A nanobody against an MmcB-related DNA repair protein

A methionine on one helix marked the binding site, offering a flexible, nonpolar side chain near a set of strands and a glycine-rich stretch. The target was an MmcB-related DNA repair protein from Alphaproteobacteria, and the binder was a nanobody of 118 residues. All structures and outcomes described here were predicted by computation, and none was measured in an experiment.

Target sequence: MEQTDVMSLDDTASAANPRIDDAQALMRGAARLLWHMGFSAIPEFILPDGRRADLAALGRKGEIIIVEIKSGIADFRADSKWTNYAGYCDRLYFAVSERFPRDVIPDDAGLIIADGFGGAIIRESPVLTLAPARRKALTLRFARAAADRLMRVGEPGTDTSPASA

Starting nanobody: QVQLVETGGGLVQAGGSLRLSCATSGFTISTKYLGWYRQAPGKERELVASIISGGRPYYADSVKGRFTISRDNAKNTISLEMNSLKPDDTAVYYCNIQSISLDGGSNWGQGTQVTVSS

A model of the two together, with the target as the first chain:
Amino acid sequence: MEQTDVMSLDDTASAANPRIDDAQALMRGAARLLWHMGFSAIPEFILPDGRRADLAALGRKGEIIIVEIKSGIADFRADSKWTNYAGYCDRLYFAVSERFPRDVIPDDAGLIIADGFGGAIIRESPVLTLAPARRKALTLRFARAAADRLMRVGEPGTDTSPASA
Amino acid sequence: QVQLVETGGGLVQAGGSLRLSCATSGFTISTKYLGWYRQAPGKERELVASIISGGRPYYADSVKGRFTISRDNAKNTISLEMNSLKPDDTAVYYCNIQSISLDGGSNWGQGTQVTVSS
């Protein structure tokens, strides 16, 4: 049984599927791919400048990966948005569905094709410059964010926000 | 230590078939994305197919419907069945663990040559 009946109308390519479901599936698949590559990933990671990365992942040697989820062409409005993440990671990827037109994706970032079950890296990201002090700050921020979210999952009734630093 | 060894390449006429095999050791293959890559002269290495347990295989557009990746966890191997081969499939083929990290691409083997004649 397919789940097509409820949300078929709001859009362009294929028209039938809601963009929200595509983004959530891409998020799951990209995160699963990263996990199997030895990274710990969290969604919606807040960077020091207040921007929210769709996925941030931390490797065993302190590698920091950002993945931006693009579910539709409208999501590709601002080149400047993704370039703002380049100072906060070692590698930057876009994650898109198999049906997404790859031509519109900037050539100077990596590319992941994903679905709800996983993904594949089809273009490597260049290695970006990440200052040591910024790496330390991001690692601490990642660790605190992950720990606070784990506390909320383990105690769903608390609904306690993490303490501000 | 991680090792991946490719076999099964050769010379074949257009329209023919080959089956590549990748013997792996030094890691648990069921928990990794494993891929077949190819590199033609003067071109960058590209991912052709990849597989992980519980997931759908990925295939590059240029090989969809013609190539099939498979995995045998008991034998620690992955395979690539290549059908309807074209001259454009001529390349050295490699298997490897998919990597995103700064030093993750260092496990490349010697590869296996596939040559498709017109």
């Amino acid at each position: 049984m397919e789940q097509t009946d409820v949300m078929s109308l709001d859009d362009t390519a294929s028209a039938a599927n809601p963009r929200i479901d595509d983004a959530q599936a891409l998020m799951r698949g990209a995160a699963r791919l990263l996990w199997h590559m030895g990274f710990s990933a969290i969604p919606e990671f807040i960077l020091p400048d207040g921007r929210r990365a769709d996925l941030a992942a931390l490797g065993r040697k302190g590698e920091i990966i950002i993945v931006e989820i693009k579910s539709g062409i409208a999501d590709f409005r601002a080149d400047s948005k993704w370039t703002n993440y380049a100072g906060y990671c070692d590698r930057l990827y876009f994650a898109v569905s198999e049906r997404f037109p790859r031509d519109v994706i900037p050539d100077d970032a990596g590319l992941i094709i994903a679905d709800g079950f996983g993904g594949a890296i089809i273009r490597e990201s260049p290695v970006l410059t990440l200052a040591p002090a910024r790496r330390k700050a991001l690692t601490l921020r990642f660790a605190r964010a992950a720990a606070d979210r784990l506390m909320r999952v383990g105690e769903p009734g608390t609904d306690t926000s993490p303490a501000s630093a | 230590q991680v090792q991946l060894v490719e076999t099964g390449g050769g010379l074949v006429q257009a329209g023919g078939s080959l089956r590549l095999s990748c013997a792996t050791s030094g890691f648990t293959i069921s928990t990794k994305y494993l891929g077949w890559y190819r590199q033609a002269p003067g071109k960058e290495r590209e991912l052709v197919a990849s597989i992980i347990s519980g997931g759908r295989p990925y295939y590059a557009d240029s090989v969809k419907g013609r190539f099939t990746i498979s995995r045998d966890n008991a034998k620690n191997t992955i395979s690539l069945e290549m059908n309807s081969l074209k001259p454009d499939d001529t390349a050295v083929y490699y298997c490897n663990i998919q990597s995103i990290s700064l030093d993750g691409g260092s496990n490349w083997g010697q590869g296996t040559q596939v040559t498709v004649s017109s």

Residues are numbered sequentially along each chain, not by an antibody convention. At the start, the binder's CDR1 loop lay against target L33 and H36, CDR2 reached target I113, D115, A120 and I122, and CDR3 covered the methionine, target M37, and its hydrophobic neighbours. Each design was made from, and compared with, the best one up to that point, called the parent sequence.

Design 1. The substitution Y33→T replaced a CDR1 tyrosine that rested on target L33 and H36 and hydrogen-bonded to the backbone of target G119. The modelled interface improved, and this became the parent sequence. Threonine kept the hydrogen bond and lay against target A120, while binder K32 gained a bond to the backbone of target H36. A shorter side chain probably let the loop settle closer while still offering a hydroxyl group.

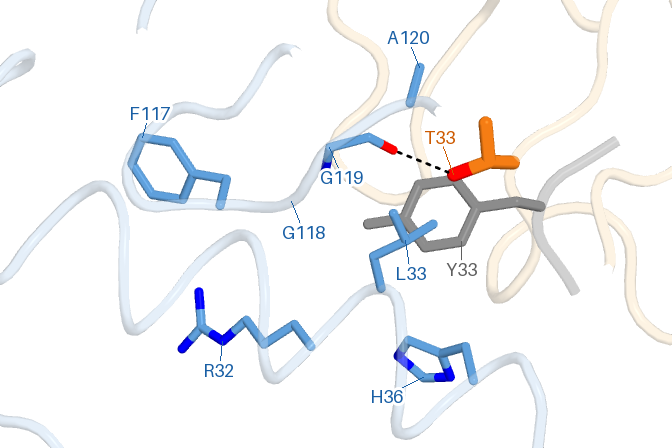
Y33→T is shown near target L33, H36, G119 and A120, with the old side chain gray, the new one orange and the target's residues blue. Each close-up shows one of several predicted models, with close polar atoms joined by dashes; the text counts only contacts that most of the models share.

Design 2. K32→D reversed the charge of the CDR1 lysine bonded to the backbone of target H36. The result was a far poorer predicted binder. Aspartate found no lasting partner, and binder T31 and T33 lost their contacts too. A carboxylate cannot donate a hydrogen bond to a backbone carbonyl as lysine can, which may have left the loop unanchored.

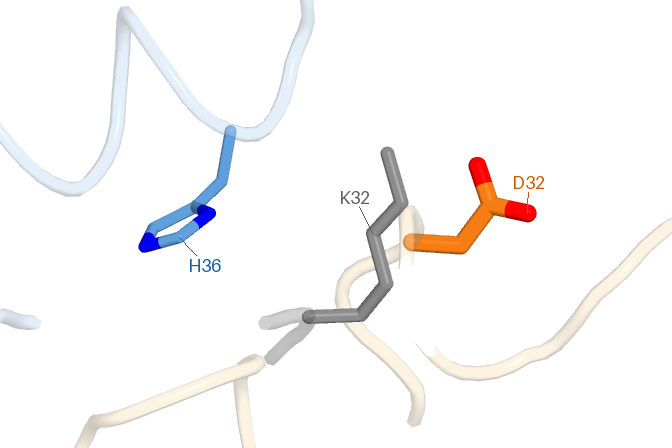
K32→D is shown beside target H36.

Design 3. In CDR2, S50→P changed a serine that only grazed target A120. This was a better predicted binder, and the proline was carried forward. Its ring sat against A120, and binder Y58 gained contact with target E98 and A120 while leaving target R102 and I122. A compact nonpolar ring plausibly suited the alanine's methyl group better than a hydroxyl did.

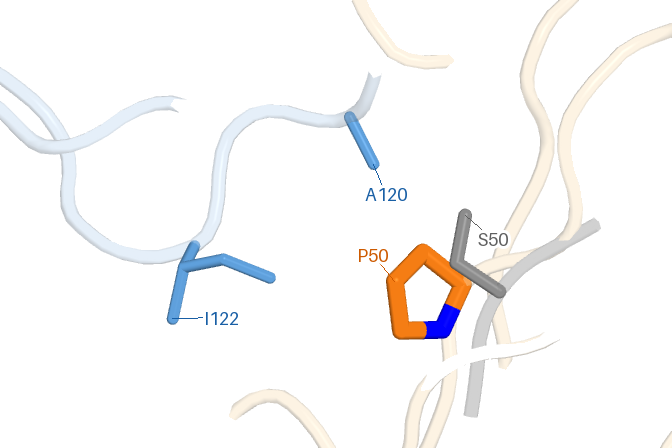
S50→P appears with target A120 and I122.

Design 4. I100→V removed one carbon from the CDR3 isoleucine lodged among target M37, F39, Y93 and I121. The modelled interface deteriorated, so isoleucine stayed. Valine lost I121 but kept the others, adding contact with target I65 and a backbone hydrogen bond to target R91. The smaller side chain may have filled this hydrophobic patch less completely, despite its new neighbours.

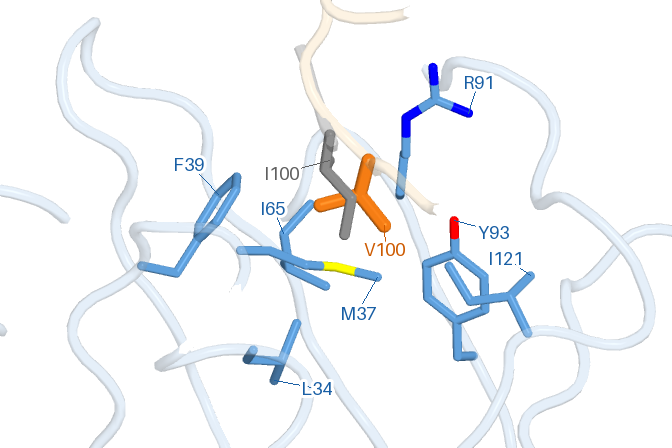
I100→V is shown among target M37, F39, I65, R91, Y93 and I121.

Design 5. I100→P put a ring in place of the same isoleucine, again at target M37, F39, Y93 and I121. This time the modelled interface deteriorated sharply. Proline touched all the same residues, and its backbone bonded to target R91, so the contacts did not explain the loss. Its restricted backbone may have strained CDR3, or its ring may have filled the space less well.

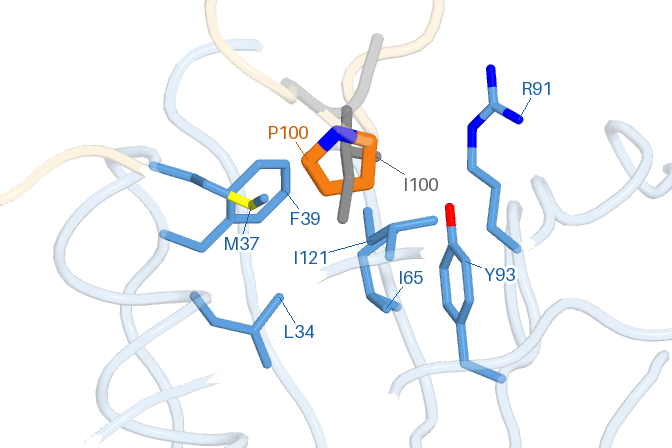
I100→P is shown among target M37, F39, R91, Y93 and I121.

Design 6. T33→N exchanged the threonine that bonded to the target's G119 backbone and touched A120 for an amide. The design was a much poorer predicted binder. Asparagine preserved the bond but not the A120 contact, and binder T31 and K32 let go of target H36. The hydrogen bond alone seemed insufficient, and threonine's small, branched shape probably helped to seat CDR1.

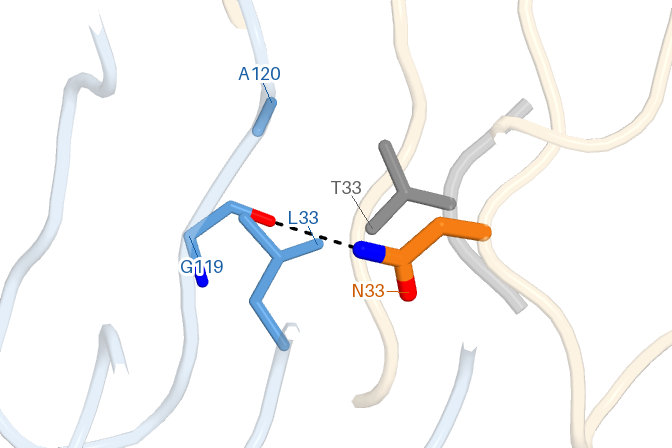
T33→N appears with target L33, G119 and A120.

Design 7. T31→F + T33→P + S99→E altered two loops. Binder T31 had leaned on target H36, binder T33 had engaged target G119 and A120, and binder S99 had brushed target M37, I121 and E124. The modelled interface deteriorated greatly. Phenylalanine still met H36 and glutamate stayed peripheral, while proline lay against target L33 and M37. The hydrogen bonds from CDR1 to the G119 and H36 backbones disappeared, a plausible cause, although no single substitution could be blamed.

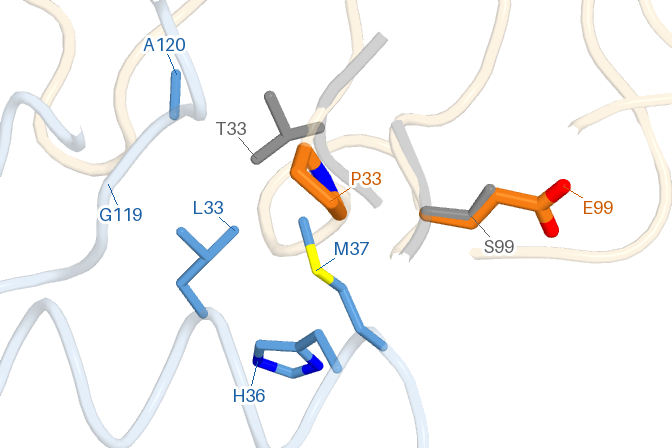
T33→P + S99→E is shown with target L33, H36, M37, G119 and A120.

Design 8. With I100→E, a carboxylate replaced the hydrocarbon facing target M37, F39, Y93 and I121. A far poorer predicted binder resulted. Glutamate turned to target G59 and R60, forming a salt bridge with the arginine and leaving Y93 and I121, and binder S101 lost its backbone bond to target R91. The new ion pair apparently could not repay the lost hydrophobic burial.

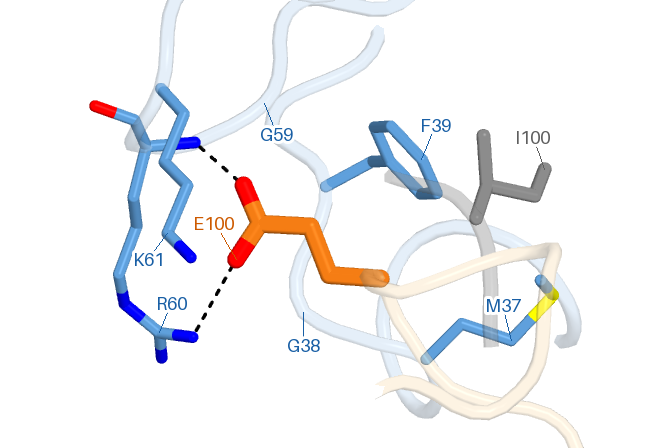
I100→E is shown near target M37, F39, G59 and R60, with the old binder laid onto the new pose.

Design 9. T31→D + Q98→M + I100→F changed the threonine at target H36, the CDR3 glutamine bonded to the backbone of target I121, and the isoleucine in the patch around target M37. The combination was a much poorer predicted binder. It could not be placed reliably on the target, so its contacts were unknown. Methionine lacks glutamine's amide and phenylalanine may have been too bulky, but the individual effects could not be separated.

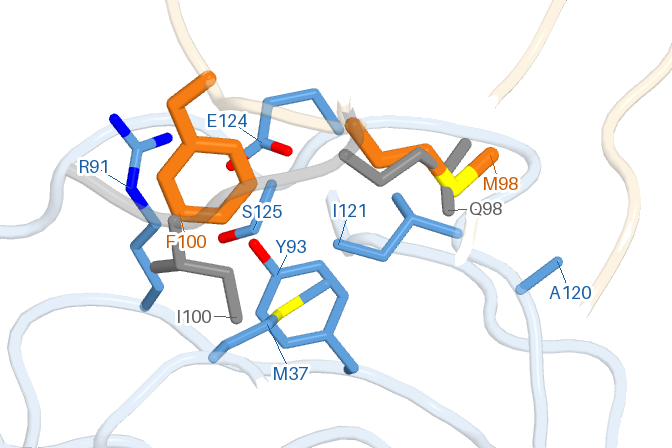
Q98→M + I100→F is shown near target M37, Y93 and I121, with the variant laid onto the parent's pose.

Design 10. I51→V + I52→N + Y58→L all fell in CDR2. Binder I51 had no regular target contact, binder I52 lay over target G118, G119 and A120, and binder Y58 touched target E98, I113 and A120. The modelled interface improved, and all three substitutions entered the parent sequence. Asparagine stayed on the glycines and hydrogen-bonded to target D115, which lost its salt bridge with binder R56. Leucine retained E98 and I113, and valine remained out of contact. An amide may have suited the aspartate and the exposed glycine backbone, but the gain belonged to the set.

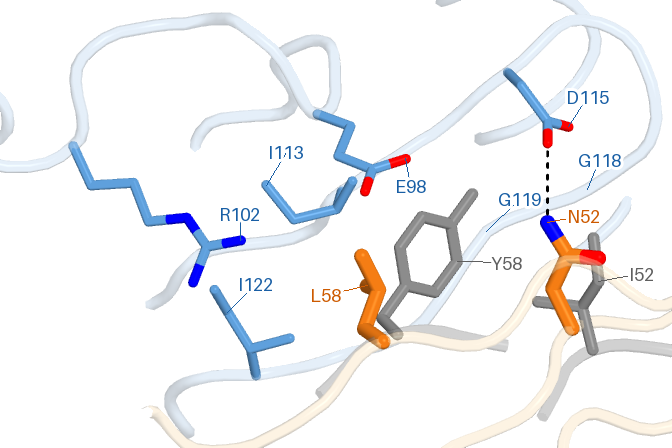
I52→N + Y58→L appears with target E98, I113, D115, G118 and G119.

Design 11. S101→T added a methyl group to a CDR3 serine whose backbone bonded to target R91. The modelled interface was essentially unchanged, and the parent sequence was kept. Threonine made the same bond, as might be expected of a contact that did not use the side chain.

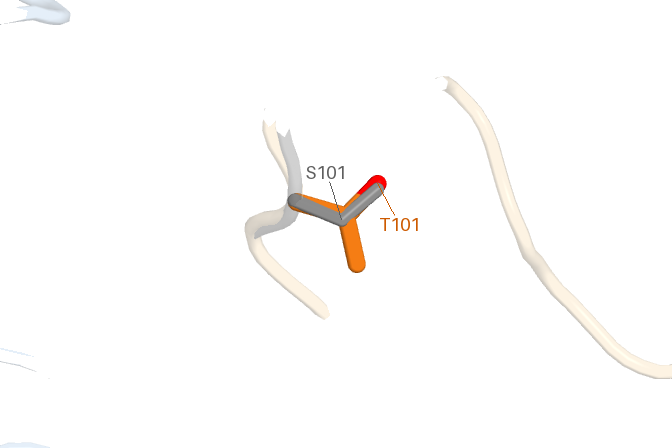
S101→T is shown with no target residue near enough to be drawn.

Design 12. S53→Y enlarged a CDR2 serine that hydrogen-bonded to the backbone of target F117. It gave a poorer predicted binder. Tyrosine bonded to target E98, spread over target I113, A114, G119 and A120, and made a backbone bond with G119. However, binder N52 lost its hold on target D115 and the glycines. The large ring seemed to win its contacts by displacing a better arrangement.

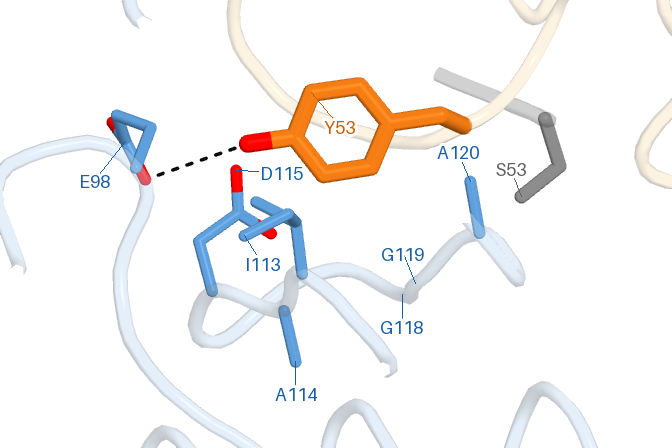
S53→Y is shown near target E98, I113, D115 and G119, with the old binder laid onto the new pose.

Design 13. T33→Y restored the starting tyrosine in place of the threonine at target G119 and A120. The modelled interface deteriorated severely, and no dependable binding geometry emerged. Tyrosine had been accommodated in the starting design, so the intervening CDR2 substitutions may have left less room for it, though there were no contacts to confirm this.

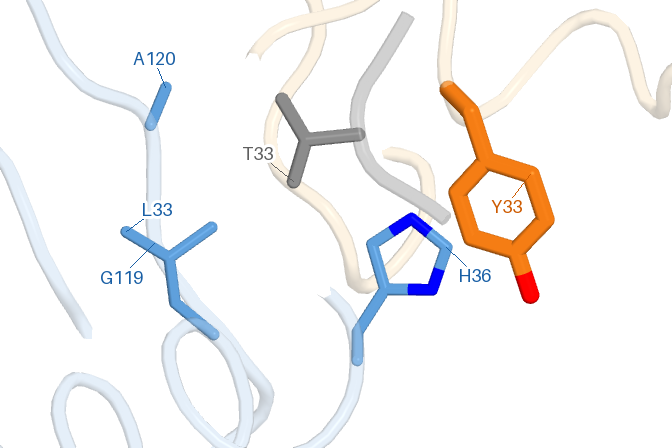
T33→Y appears with target L33, H36, G119 and A120.

Design 14. R56→E reversed the charge of a CDR2 arginine that now formed a salt bridge with target E98. This design was a far poorer predicted binder. Glutamate lost the bridge and only skimmed target D115, and a new ion pair between binder D103 and target K61 did not compensate. Repulsion from the acidic E98 and D115 was a likely reason.

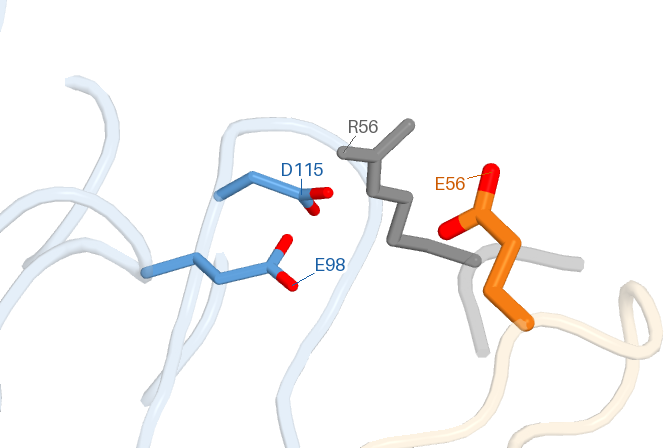
R56→E is shown with target E98 and D115.

Design 15. L58→W placed a large aromatic ring where leucine touched target E98 and I113. The predicted binder was neither better nor poorer to any clear degree, and leucine was retained. Tryptophan lay on target I122 instead, while salt bridges formed from binder R56 to target D115 and from binder D61 to target R102. One set of contacts apparently replaced another of similar worth.

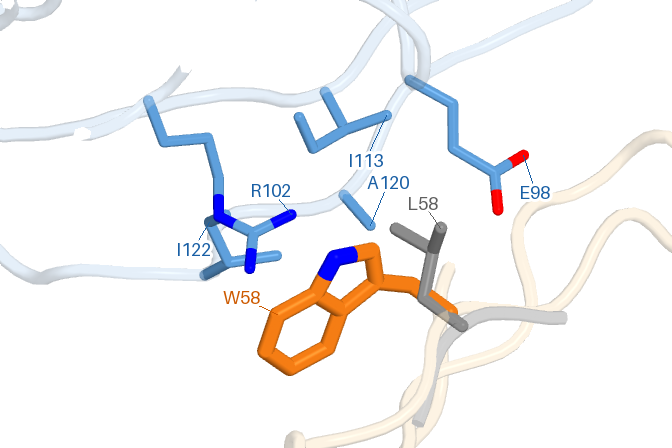
L58→W appears with target E98, R102, I113 and I122.

Design 16. In CDR3, L102→D replaced a leucine resting against target E63, D90 and R91. The modelled interface held about level, and the parent sequence stood. Aspartate made no persistent contact, while binder L58 picked up target I122. Leucine's contact with this charged surface had probably contributed little.

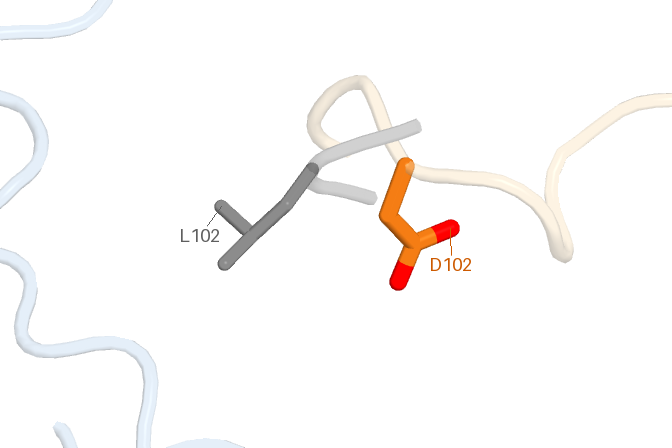
L102→D is shown with the old binder laid onto the new pose and no target residue near enough to be drawn.

Design 17. T33→Q + N52→H + S101→Y involved all three loops. The threonine had engaged target G119 and A120, the asparagine target D115, G118 and G119, and the serine's backbone target R91. The modelled interface deteriorated markedly, and the binder shifted on the target. Histidine and tyrosine preserved their predecessors' contacts, with tyrosine also reaching target M37 and F39. Glutamine moved to M37, and binder T31, K32 and S53 lost their partners. The loosening of CDR1 recalled design 6, although glutamine was not tested alone.

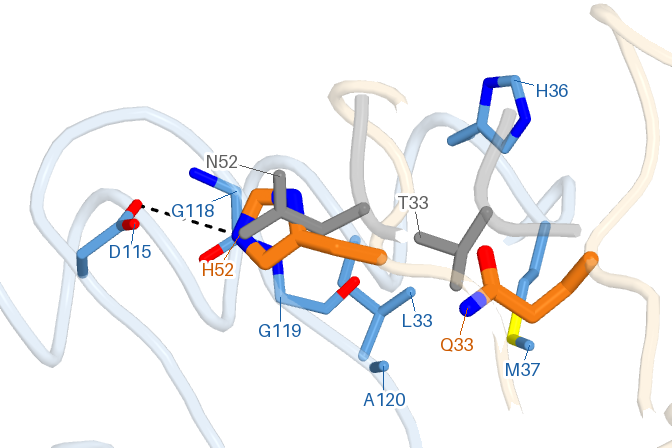
T33→Q + N52→H is shown with target H36, M37, D115, G118 and G119.

Design 18. P50→V + L58→R + I100→V replaced the proline on target A120, the leucine on target E98 and I113, and the isoleucine among target M37, F39, I65, Y93 and I121. The outcome was a much poorer predicted binder. Binder V50 still met A120, but binder V100 lost I65, Y93 and I121, binder R58 approached the like charge of target R102, and binder N52 lost its bond to target D115. I100→V had been unfavorable alone, and charge repulsion may have added to that cost.

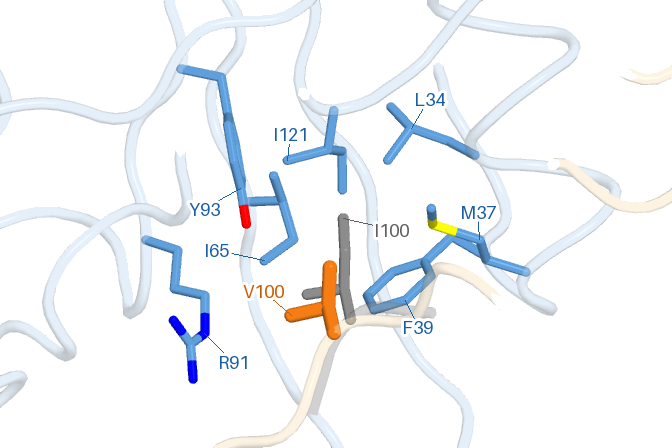
I100→V is shown among target M37, F39, I65, R91, Y93 and I121.

The best design overall was design 10, which carried Y33→T + S50→P + I51→V + I52→N + Y58→L. It was a far better predicted binder than the starting nanobody, and its interface was modelled with confidence.

Final nanobody: QVQLVETGGGLVQAGGSLRLSCATSGFTISTKTLGWYRQAPGKERELVAPVNSGGRPLYADSVKGRFTISRDNAKNTISLEMNSLKPDDTAVYYCNIQSISLDGGSNWGQGTQVTVSS

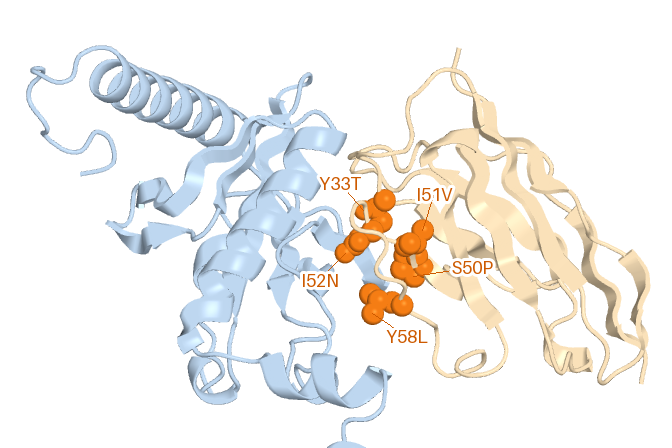
The whole final complex is shown with the target pale blue, the binder pale orange and the side chains that differ from the start as orange spheres.

The predictions favored a binder that combined hydrophobic packing around target M37 with hydrogen bonds to the target's backbone. At binder position 100 they preferred isoleucine, which spanned target M37, F39, I65, Y93 and I121, over a shorter, cyclic or charged residue. In CDR1 they favored lysine at 32, bonded to the backbone of target H36, and a small, branched threonine at 33, fitted to target G119 and A120. Binder Q98 also bonded to the backbone, at target I121, but was never varied alone.

In CDR2 the predictions favored proline at 50 against target A120, a small serine at 53 by target F117, and a positive residue at 56 near target E98 and D115. Binder N52 and L58 were supported only as a group with V51. Binder positions 58, 101 and 102 tolerated tryptophan, threonine and aspartate, respectively, without clear gain. The changes to avoid were acidic residues at binder positions 32, 56 and 100 and larger side chains at 33 and 53, since new contacts did not make up for unseating the neighbouring residues in the modelled interface.